# Designing a minibinder against secondary thiamine-phosphate synthase enzyme

Target, a bacterial secondary thiamine-phosphate synthase enzyme: MVITRVFEIKTDGKLTLIDISGQVERLLRNSRLAEGIVTVFIPGNTVALTTVTCEGGKTSNQEQIWQKLQIFGSEPAETQLKTALIGTSLTVPFSRGQMHLDTWQQIVLVDFGQGERWHQITVQMQGE

Starting binder: VDDDDYDDENAPPSNLNPEEKAATRKEYEAVKKIVEKYRAKGGAKSNPIYKIYRRALRRLKARLQ

A model of the two together, with the target as the first chain:
């Protein structure tokens, strides 16, 4: 069975790592699928998708990741390189209706862009 | 040993060994207390830190089942 859903998220140019785990988990719960794979995709060349760990609810890893990403620079070509290296798609297996994410692992959108923008995120769930 | 009943590469998290299960239960109880503190304050469901803890709690509970 394949179920495709789309949601939008607004970025304000101030937050660089945006936790989208809750939106993805809600779509998976609403699908009623028990086992399979979830693919998350975002189009564009200034945003990327990855995971980070917020051990014990701490977001300090997100700040360190952002600081290290600035080492590559912020010119348009460097931004496209960061997006290409991180990727704009990820896949997470699930069973018993639960994604195989670690306790503190979050799915995050990385926004290298400027200003307020809307992003359309596709969530495709394949399973039973 | 019947390895067909226990495929560790594909086993759900609920097949933790006793040491792993004890560690998971300890973390579950600690996170549960923190979630309860946020719920008592009000406004918790819009708090991004609360959402991280609530999600962690749900994951830990699923591993114990």
């Amino acid at each position: 069975m394949v179920i495709t859903r789309v949601f939008e998220i607004k970025t304000d140019g101030k937050l660089t790592l945006i936790d989208i785990s809750g939106q993805v988990e809600r779509l998976l719960r609403n699908s009623r699928l028990a086992e399979g794979i979830v693919t998350v995709f975002i189009p564009g060349n200034t945003v990327a998708l990855t995971t980070v760990t917020c051990e014990g609810g701490k977001t300090s890893n997100q700040e360190q990741i952002w600081q290290k990403l600035q080492i590559f620079g912020s010119e348009p070509a460097e931004t496209q390189l960061k997006t290409a290296l991180i990727g704009t798609s990820l896949t997470v297996p699930f069973s018993r209706g639960q994604m195989h994410l670690d306790t503190w692992q979050q799915i995050v959108l990385v926004d290298f862009g400027q200003g307020e923008r809307w992003h359309q995120i596709t969530v495709q769930m394949q399973g039973e | 040993v019947d390895d067909d009943d226990y495929d560790d590469e594909n086993a759900p998290p609920s097949n933790l060994n006793p040491e792993e299960k004890a560690a998971t239960r300890k973390e579950y109880e600690a996170v549960k207390k923190i979630v309860e503190k946020y719920r008592a304050k009000g406004g918790a469901k819009s708090n991004p830190i609360y959402k991280i803890y609530r999600r962690a709690l749900r994951r830990l509970k699923a591993r114990l089942q």

All structures described here were computed, and every outcome reflects a prediction of the interface rather than a measurement.

## Helix 2 and the binder's loops

The first trial made the replacement R55L in helix 2 of the binder, and predicted binding was reduced. In the starting design, which served as the baseline, R55 formed salt bridges with target D19 and E25, lay against S21 and E25, and hydrogen-bonded to Q106. Leucine offers a hydrocarbon surface but neither a charge nor a side-chain hydrogen-bond donor. The variant could not be placed reliably on the target, suggesting that this acidic patch needed a polar, positive partner.

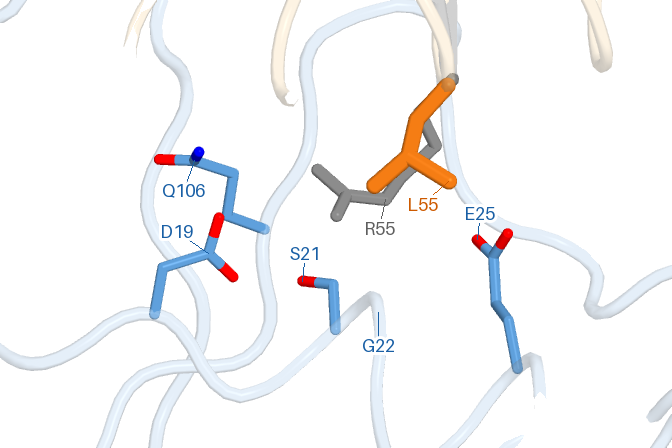
R55L beside target D19, S21, E25 and Q106, with the old side chain in gray, the new one in orange and target residues in blue. Here and below, any dashes link polar atoms that lie close in one sampled model; some don't hold up in repeat predictions, and the text doesn't count them.

Trial 2 combined S14D with R55Y and came out far behind in the prediction. Binder S14 sat in a loop and made no consistent contact with the target. At position 55, tyrosine could donate a hydrogen bond but, like leucine, could not form the arginine's salt bridges, and the binding mode was again uncertain. The lost charge was a plausible cause, although the two effects could not be separated.

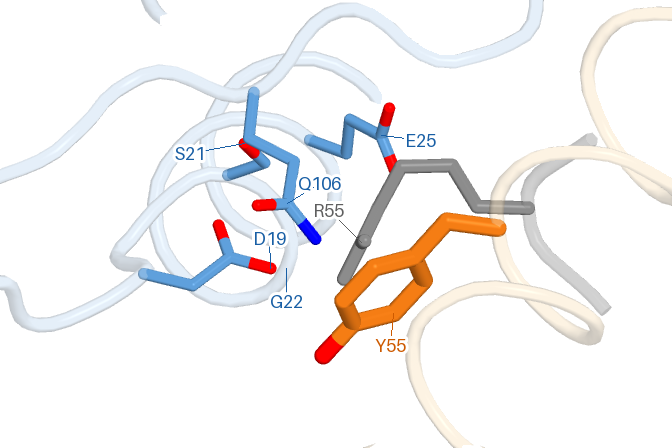
R55Y with target D19, S21, G22, E25 and Q106.

In trial 3, the loop replacement N47D scored below the baseline. Neither asparagine nor aspartate engaged the target consistently at this position, so the contacts did not explain the result.

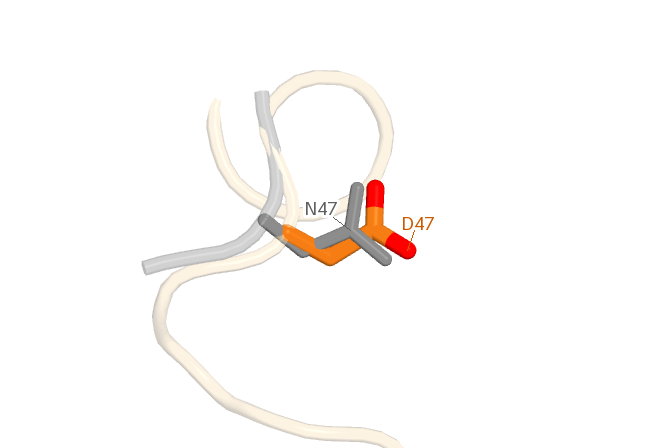
N47D, with no target residue near enough to be drawn.

## Helix 2 and the target loop around T103

Predicted affinity was lower with R63H, the replacement in trial 4. Binder R63, near the end of helix 2, had hydrogen-bonded to target T103, whereas histidine made no lasting contact. Histidine can also form hydrogen bonds, but it is shorter and less flexible, and it probably lacked the reach.

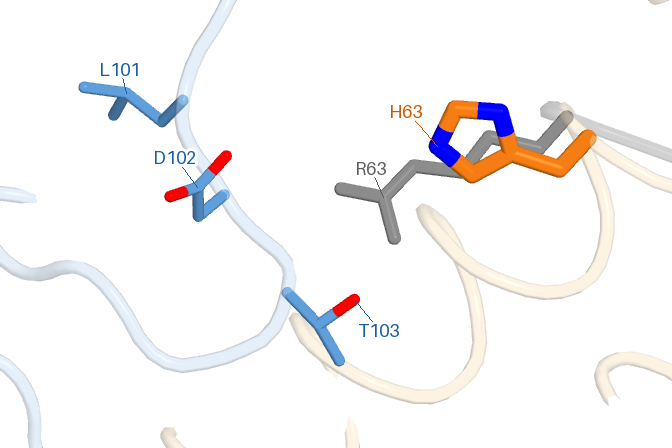
R63H next to target L101, D102 and T103.

Trial 5 introduced R59E, and predicted binding was greatly reduced. Binder R59 had formed a salt bridge with target E25, rested against L101 and T103, and hydrogen-bonded to the backbone of D102, T103 and Q105. Arginine suits such a site because its guanidinium group can donate hydrogen bonds in several directions. Glutamate could not donate to backbone carbonyls and would be expected to repel E25. The model found no dependable arrangement for the complex.

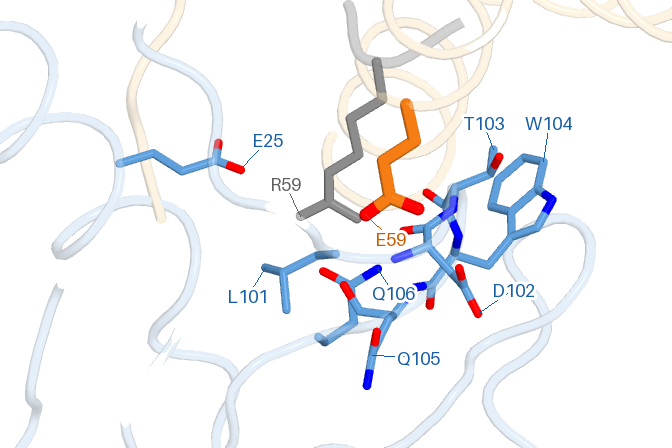
R59E, with the variant overlaid on the earlier design's pose, among target E25 and L101 through Q106.

The pair R59M and L60M, tested in trial 6, scored far below the baseline. Binder L60 had made a packing contact with target T103. Methionine at position 59 kept a long, flexible chain but gave up the charged tip, and the variant had no well-defined position on the target. Loss of the polar network around R59 was a likely reason, though L60M may have contributed.

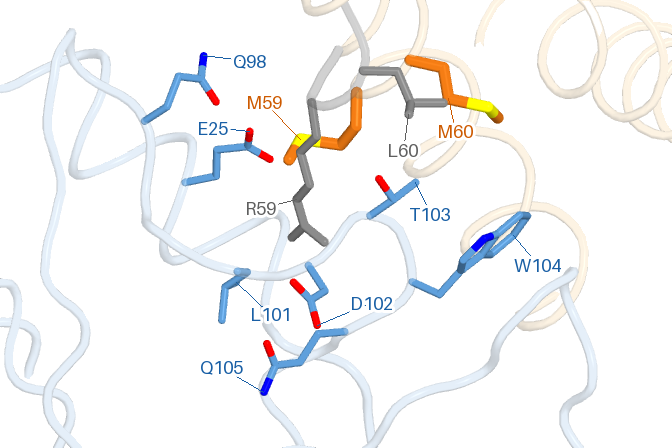
R59M and L60M with target E25, Q98 and L101 through Q105.

With A56L, in trial 7, predicted affinity was much lower. The methyl group of binder A56 had fitted against target T103 and W104. A larger hydrophobic residue can help where there is a cavity to fill, but here it left the docking uncertain. The helix probably lay too close to the target loop to accommodate leucine.

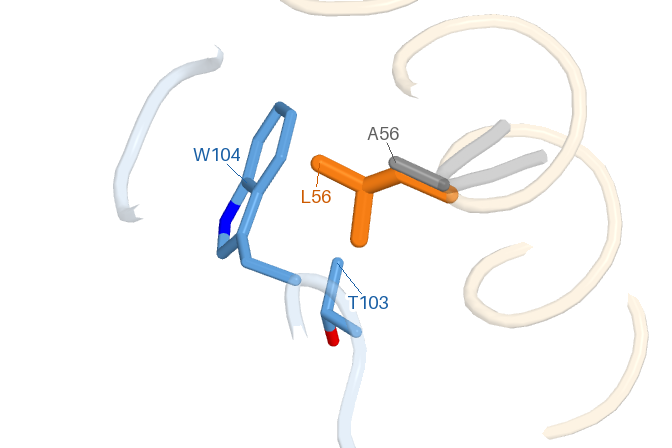
A56L, with the variant overlaid on the earlier design's pose, facing target T103 and W104.

Trial 8 paired I49F with R63H and finished far behind the baseline in the prediction. Binder I49, in helix 2, had only grazed target G57, while R63 had supplied its hydrogen bond to T103. No reliable complex emerged. Because R63H alone had cost less, the bulky phenylalanine appeared to add to the penalty, although it was not tested by itself.

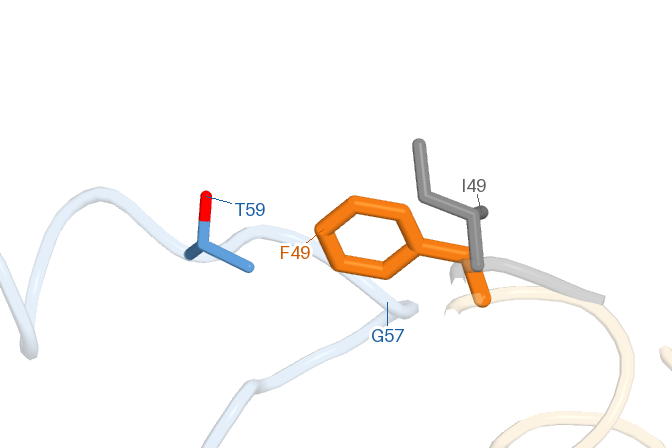
I49F, with the variant overlaid on the earlier design's pose, near target G57 and T59.

## Helix 1 and the N-terminal loop

In trial 9, E27L reduced predicted binding. Binder E27, in helix 1, had hydrogen-bonded to target W104, and leucine made no persistent contact in its place. Tryptophan is largely hydrophobic, but its indole NH is a hydrogen-bond donor. The result suggested that this position was better placed to accept that bond than to cover the ring.

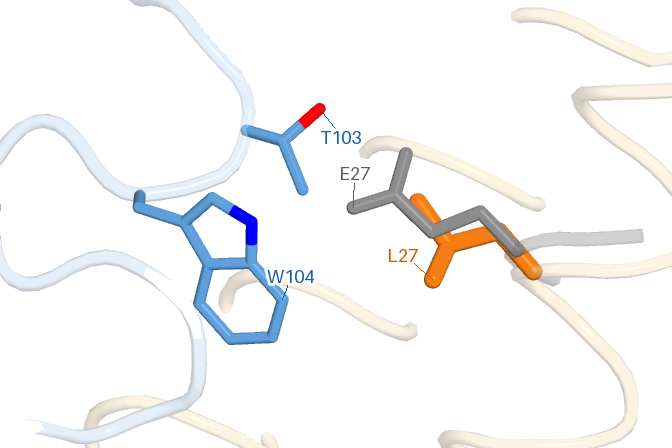
E27L beside target T103 and W104.

Trial 10 made two replacements in the binder's N-terminal loop, N10D and A11L, and predicted binding was greatly improved. Neither original residue had held a contact with the target. D10 still did not, but L11 settled against target R96 and Q98, whose side chains offer hydrocarbon stretches beneath their polar tips. More of the loop engaged as well: the backbone of binder D3 hydrogen-bonded to target R26, Y6 lay against R29, and the backbone of P12 hydrogen-bonded to R96.

In helix 2, binder A56 lost its contact with target T103, and R58 was no longer close to the like charge of target R29. Leucine may have anchored the loop and so extended the interface, but neither replacement was tested alone. Both were carried forward in the new baseline.

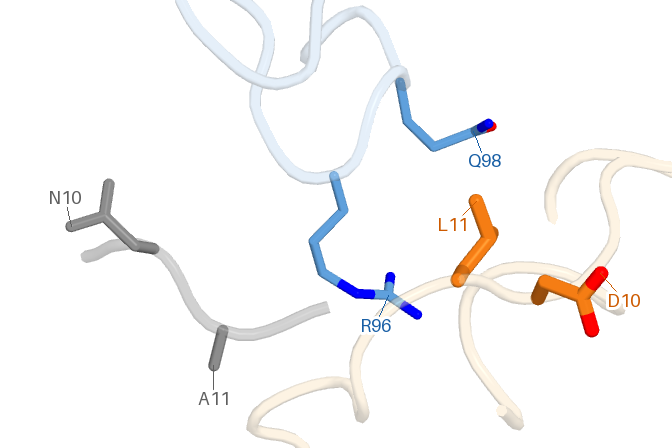
A11L and N10D with target R96 and Q98, the old binder overlaid on the new pose.

## The end of helix 2 and the terminal loops

A62P and R63Q together, in trial 11, scored far below this baseline. Binder A62 had touched target Q98 and hydrogen-bonded through its backbone to R96, while R63 had bonded to T103 and the backbone of L101. Afterwards, P62 merely brushed Q98 and Q63 merely brushed T103.

The N-terminal loop also lost hydrogen bonds, from binder D3, D8 and P12 to target R26, Q98 and R96 respectively, and binder R58 again lay near target R29. Proline lacks the amide hydrogen that sustains a helix, and glutamine is shorter than arginine, so either could have unsettled this region.

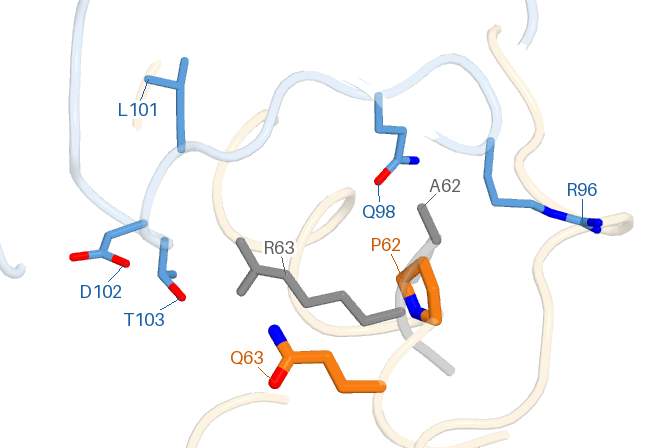
R63Q and A62P with target R96, Q98, L101, D102 and T103.

Trial 12 tested R59Y, for which predicted affinity was much lower. Tyrosine's rigid ring and neutral hydroxyl were a poor substitute for a group that both paired with target E25 and bonded to the backbone of D102, T103 and Q105. As with the glutamate and methionine variants, the binder could not be positioned with confidence.

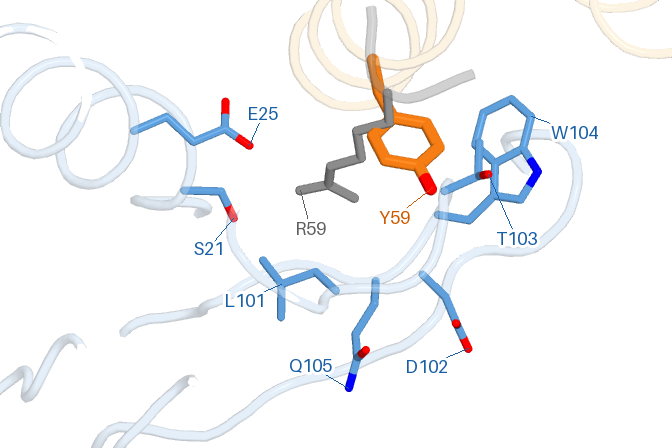
R59Y among target S21, E25 and L101 through Q105.

The replacement D3P, in trial 13, came out ahead in the prediction. Binder D3 had hydrogen-bonded through its backbone to target R26, and proline lay against that arginine instead. Its ring may have provided a useful nonpolar surface while stiffening the start of the chain. The aspartate had formed no salt bridge with R26, which may explain why its charge could be spared. P3 joined D10 and L11 in the baseline.

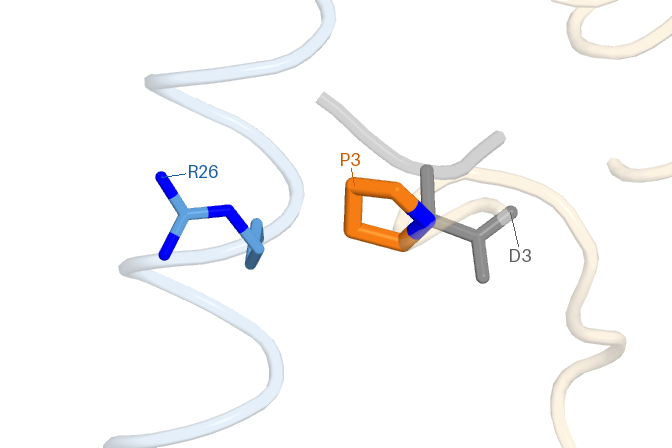
D3P next to target R26.

In trial 14, predicted binding was reduced by L60Y. Tyrosine touched target T103 just as leucine had, but binder E27 lost its hydrogen bond to W104. The larger ring gained no new partner and may have disturbed the fit of the helices around the target loop.

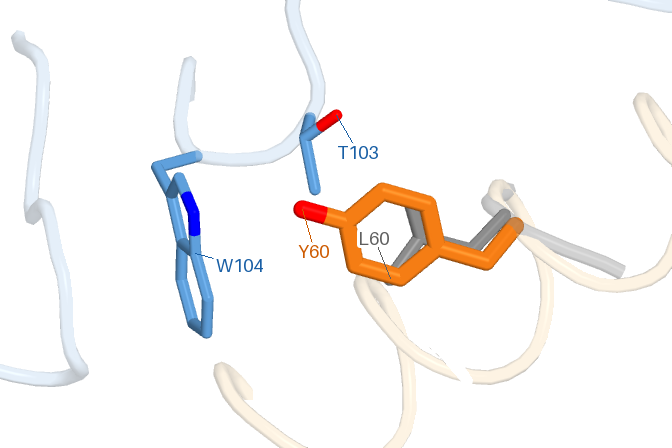
L60Y with target T103 and W104.

Trial 15 shortened the binder's last side chain with Q65N and scored below the baseline. Both amides made only glancing contact with target R96, but binder L11 no longer rested against Q98. That loss might account for the outcome, although its link to the replacement was unclear.

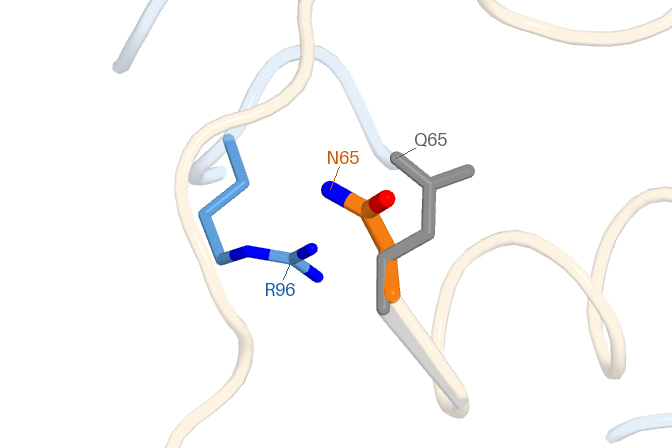
Q65N near target R96.

Predicted affinity was much lower after S14E, in trial 16. In this baseline, binder S14 lightly touched target R96. Glutamate might have been expected to pair with that arginine, yet it made no stable contact, and target Q98 lost both its hydrogen bond with binder D8 and its packing with A62. A longer, charged residue may have shifted the already acidic loop. The result also left open whether S14D had shared in the penalty of trial 2.

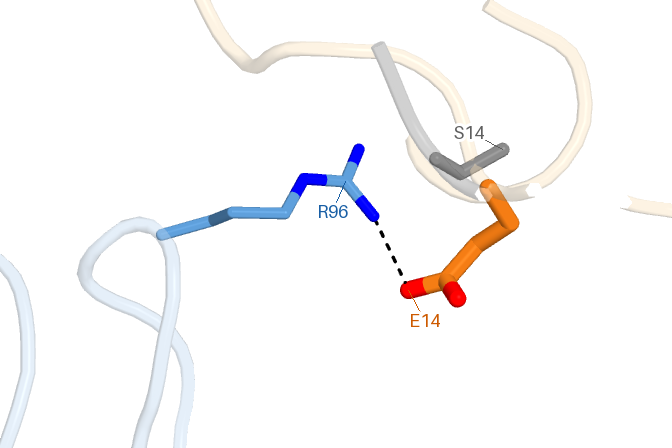
S14E near target R96.

Trial 17 made the replacement R59K, and predicted binding was greatly reduced. Lysine kept the positive charge, the contact with target T103 and the hydrogen bonds to the backbone of D102, T103 and Q105. However, it lost the salt bridge with E25 and the contact with L101. Binder R55 also lost its salt bridge with E25, and R63 its bond to the L101 backbone. New hydrogen bonds to target R29, from binder Y6 and the backbone of P3, did not compensate. Charge alone was apparently insufficient: arginine's broad guanidinium group seemed necessary to span E25 and the loop together.

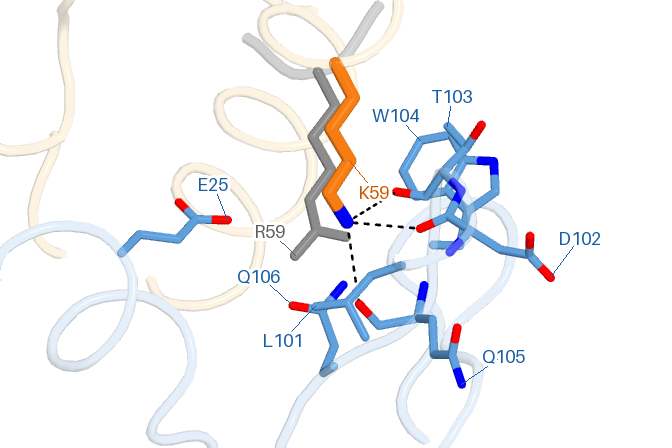
R59K among target E25 and L101 through Q106.

## What the target wants from a binder

The best design came from trial 13 and carried D3P, N10D and A11L. It scored far above the starting design, and its interface was predicted with confidence.

Final binder: VDPDDYDDEDLPPSNLNPEEKAATRKEYEAVKKIVEKYRAKGGAKSNPIYKIYRRALRRLKARLQ

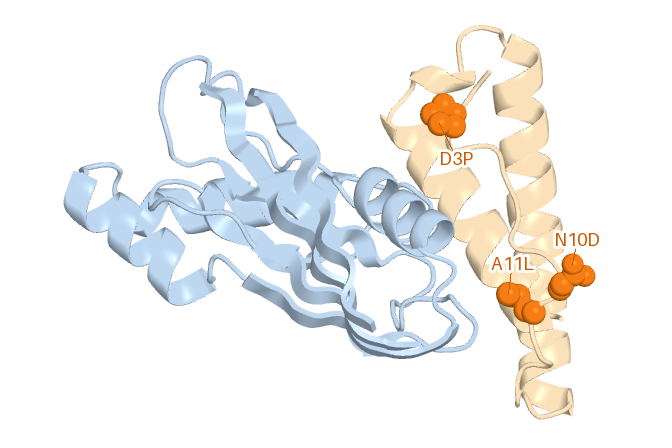
The final complex, with the target in pale blue, the binder in pale orange and the side chains that differ from the start as orange spheres.

The predictions favored an arginine-rich face on binder helix 2. R59 linked target E25 to the backbone of D102, T103 and Q105, and every variant that replaced it fell far behind, even with lysine. R55 served the acidic patch at target D19 and E25, while R63 supplied the reach to L101 and T103. Binder R58 also paired with E25, but was not varied.

Around target T103 and W104, the predictions favored a close fit, with a small alanine at binder position 56, leucine at 60 and the hydrogen-bond acceptor glutamate at 27. Binder V31, I52 and Y53 completed the packing around W104, though none was tested. The gains came from the N-terminal loop, where P3 met target R26 and L11, introduced together with D10, met R96 and Q98.

The predictions argued against replacing the arginines at binder positions 55, 59 and 63, adding bulk at 56 or 60, placing acidic residues at 14 or 47, or shortening Q65. Phenylalanine at 49 and proline at 62 were also suspect, although each appeared only alongside another replacement.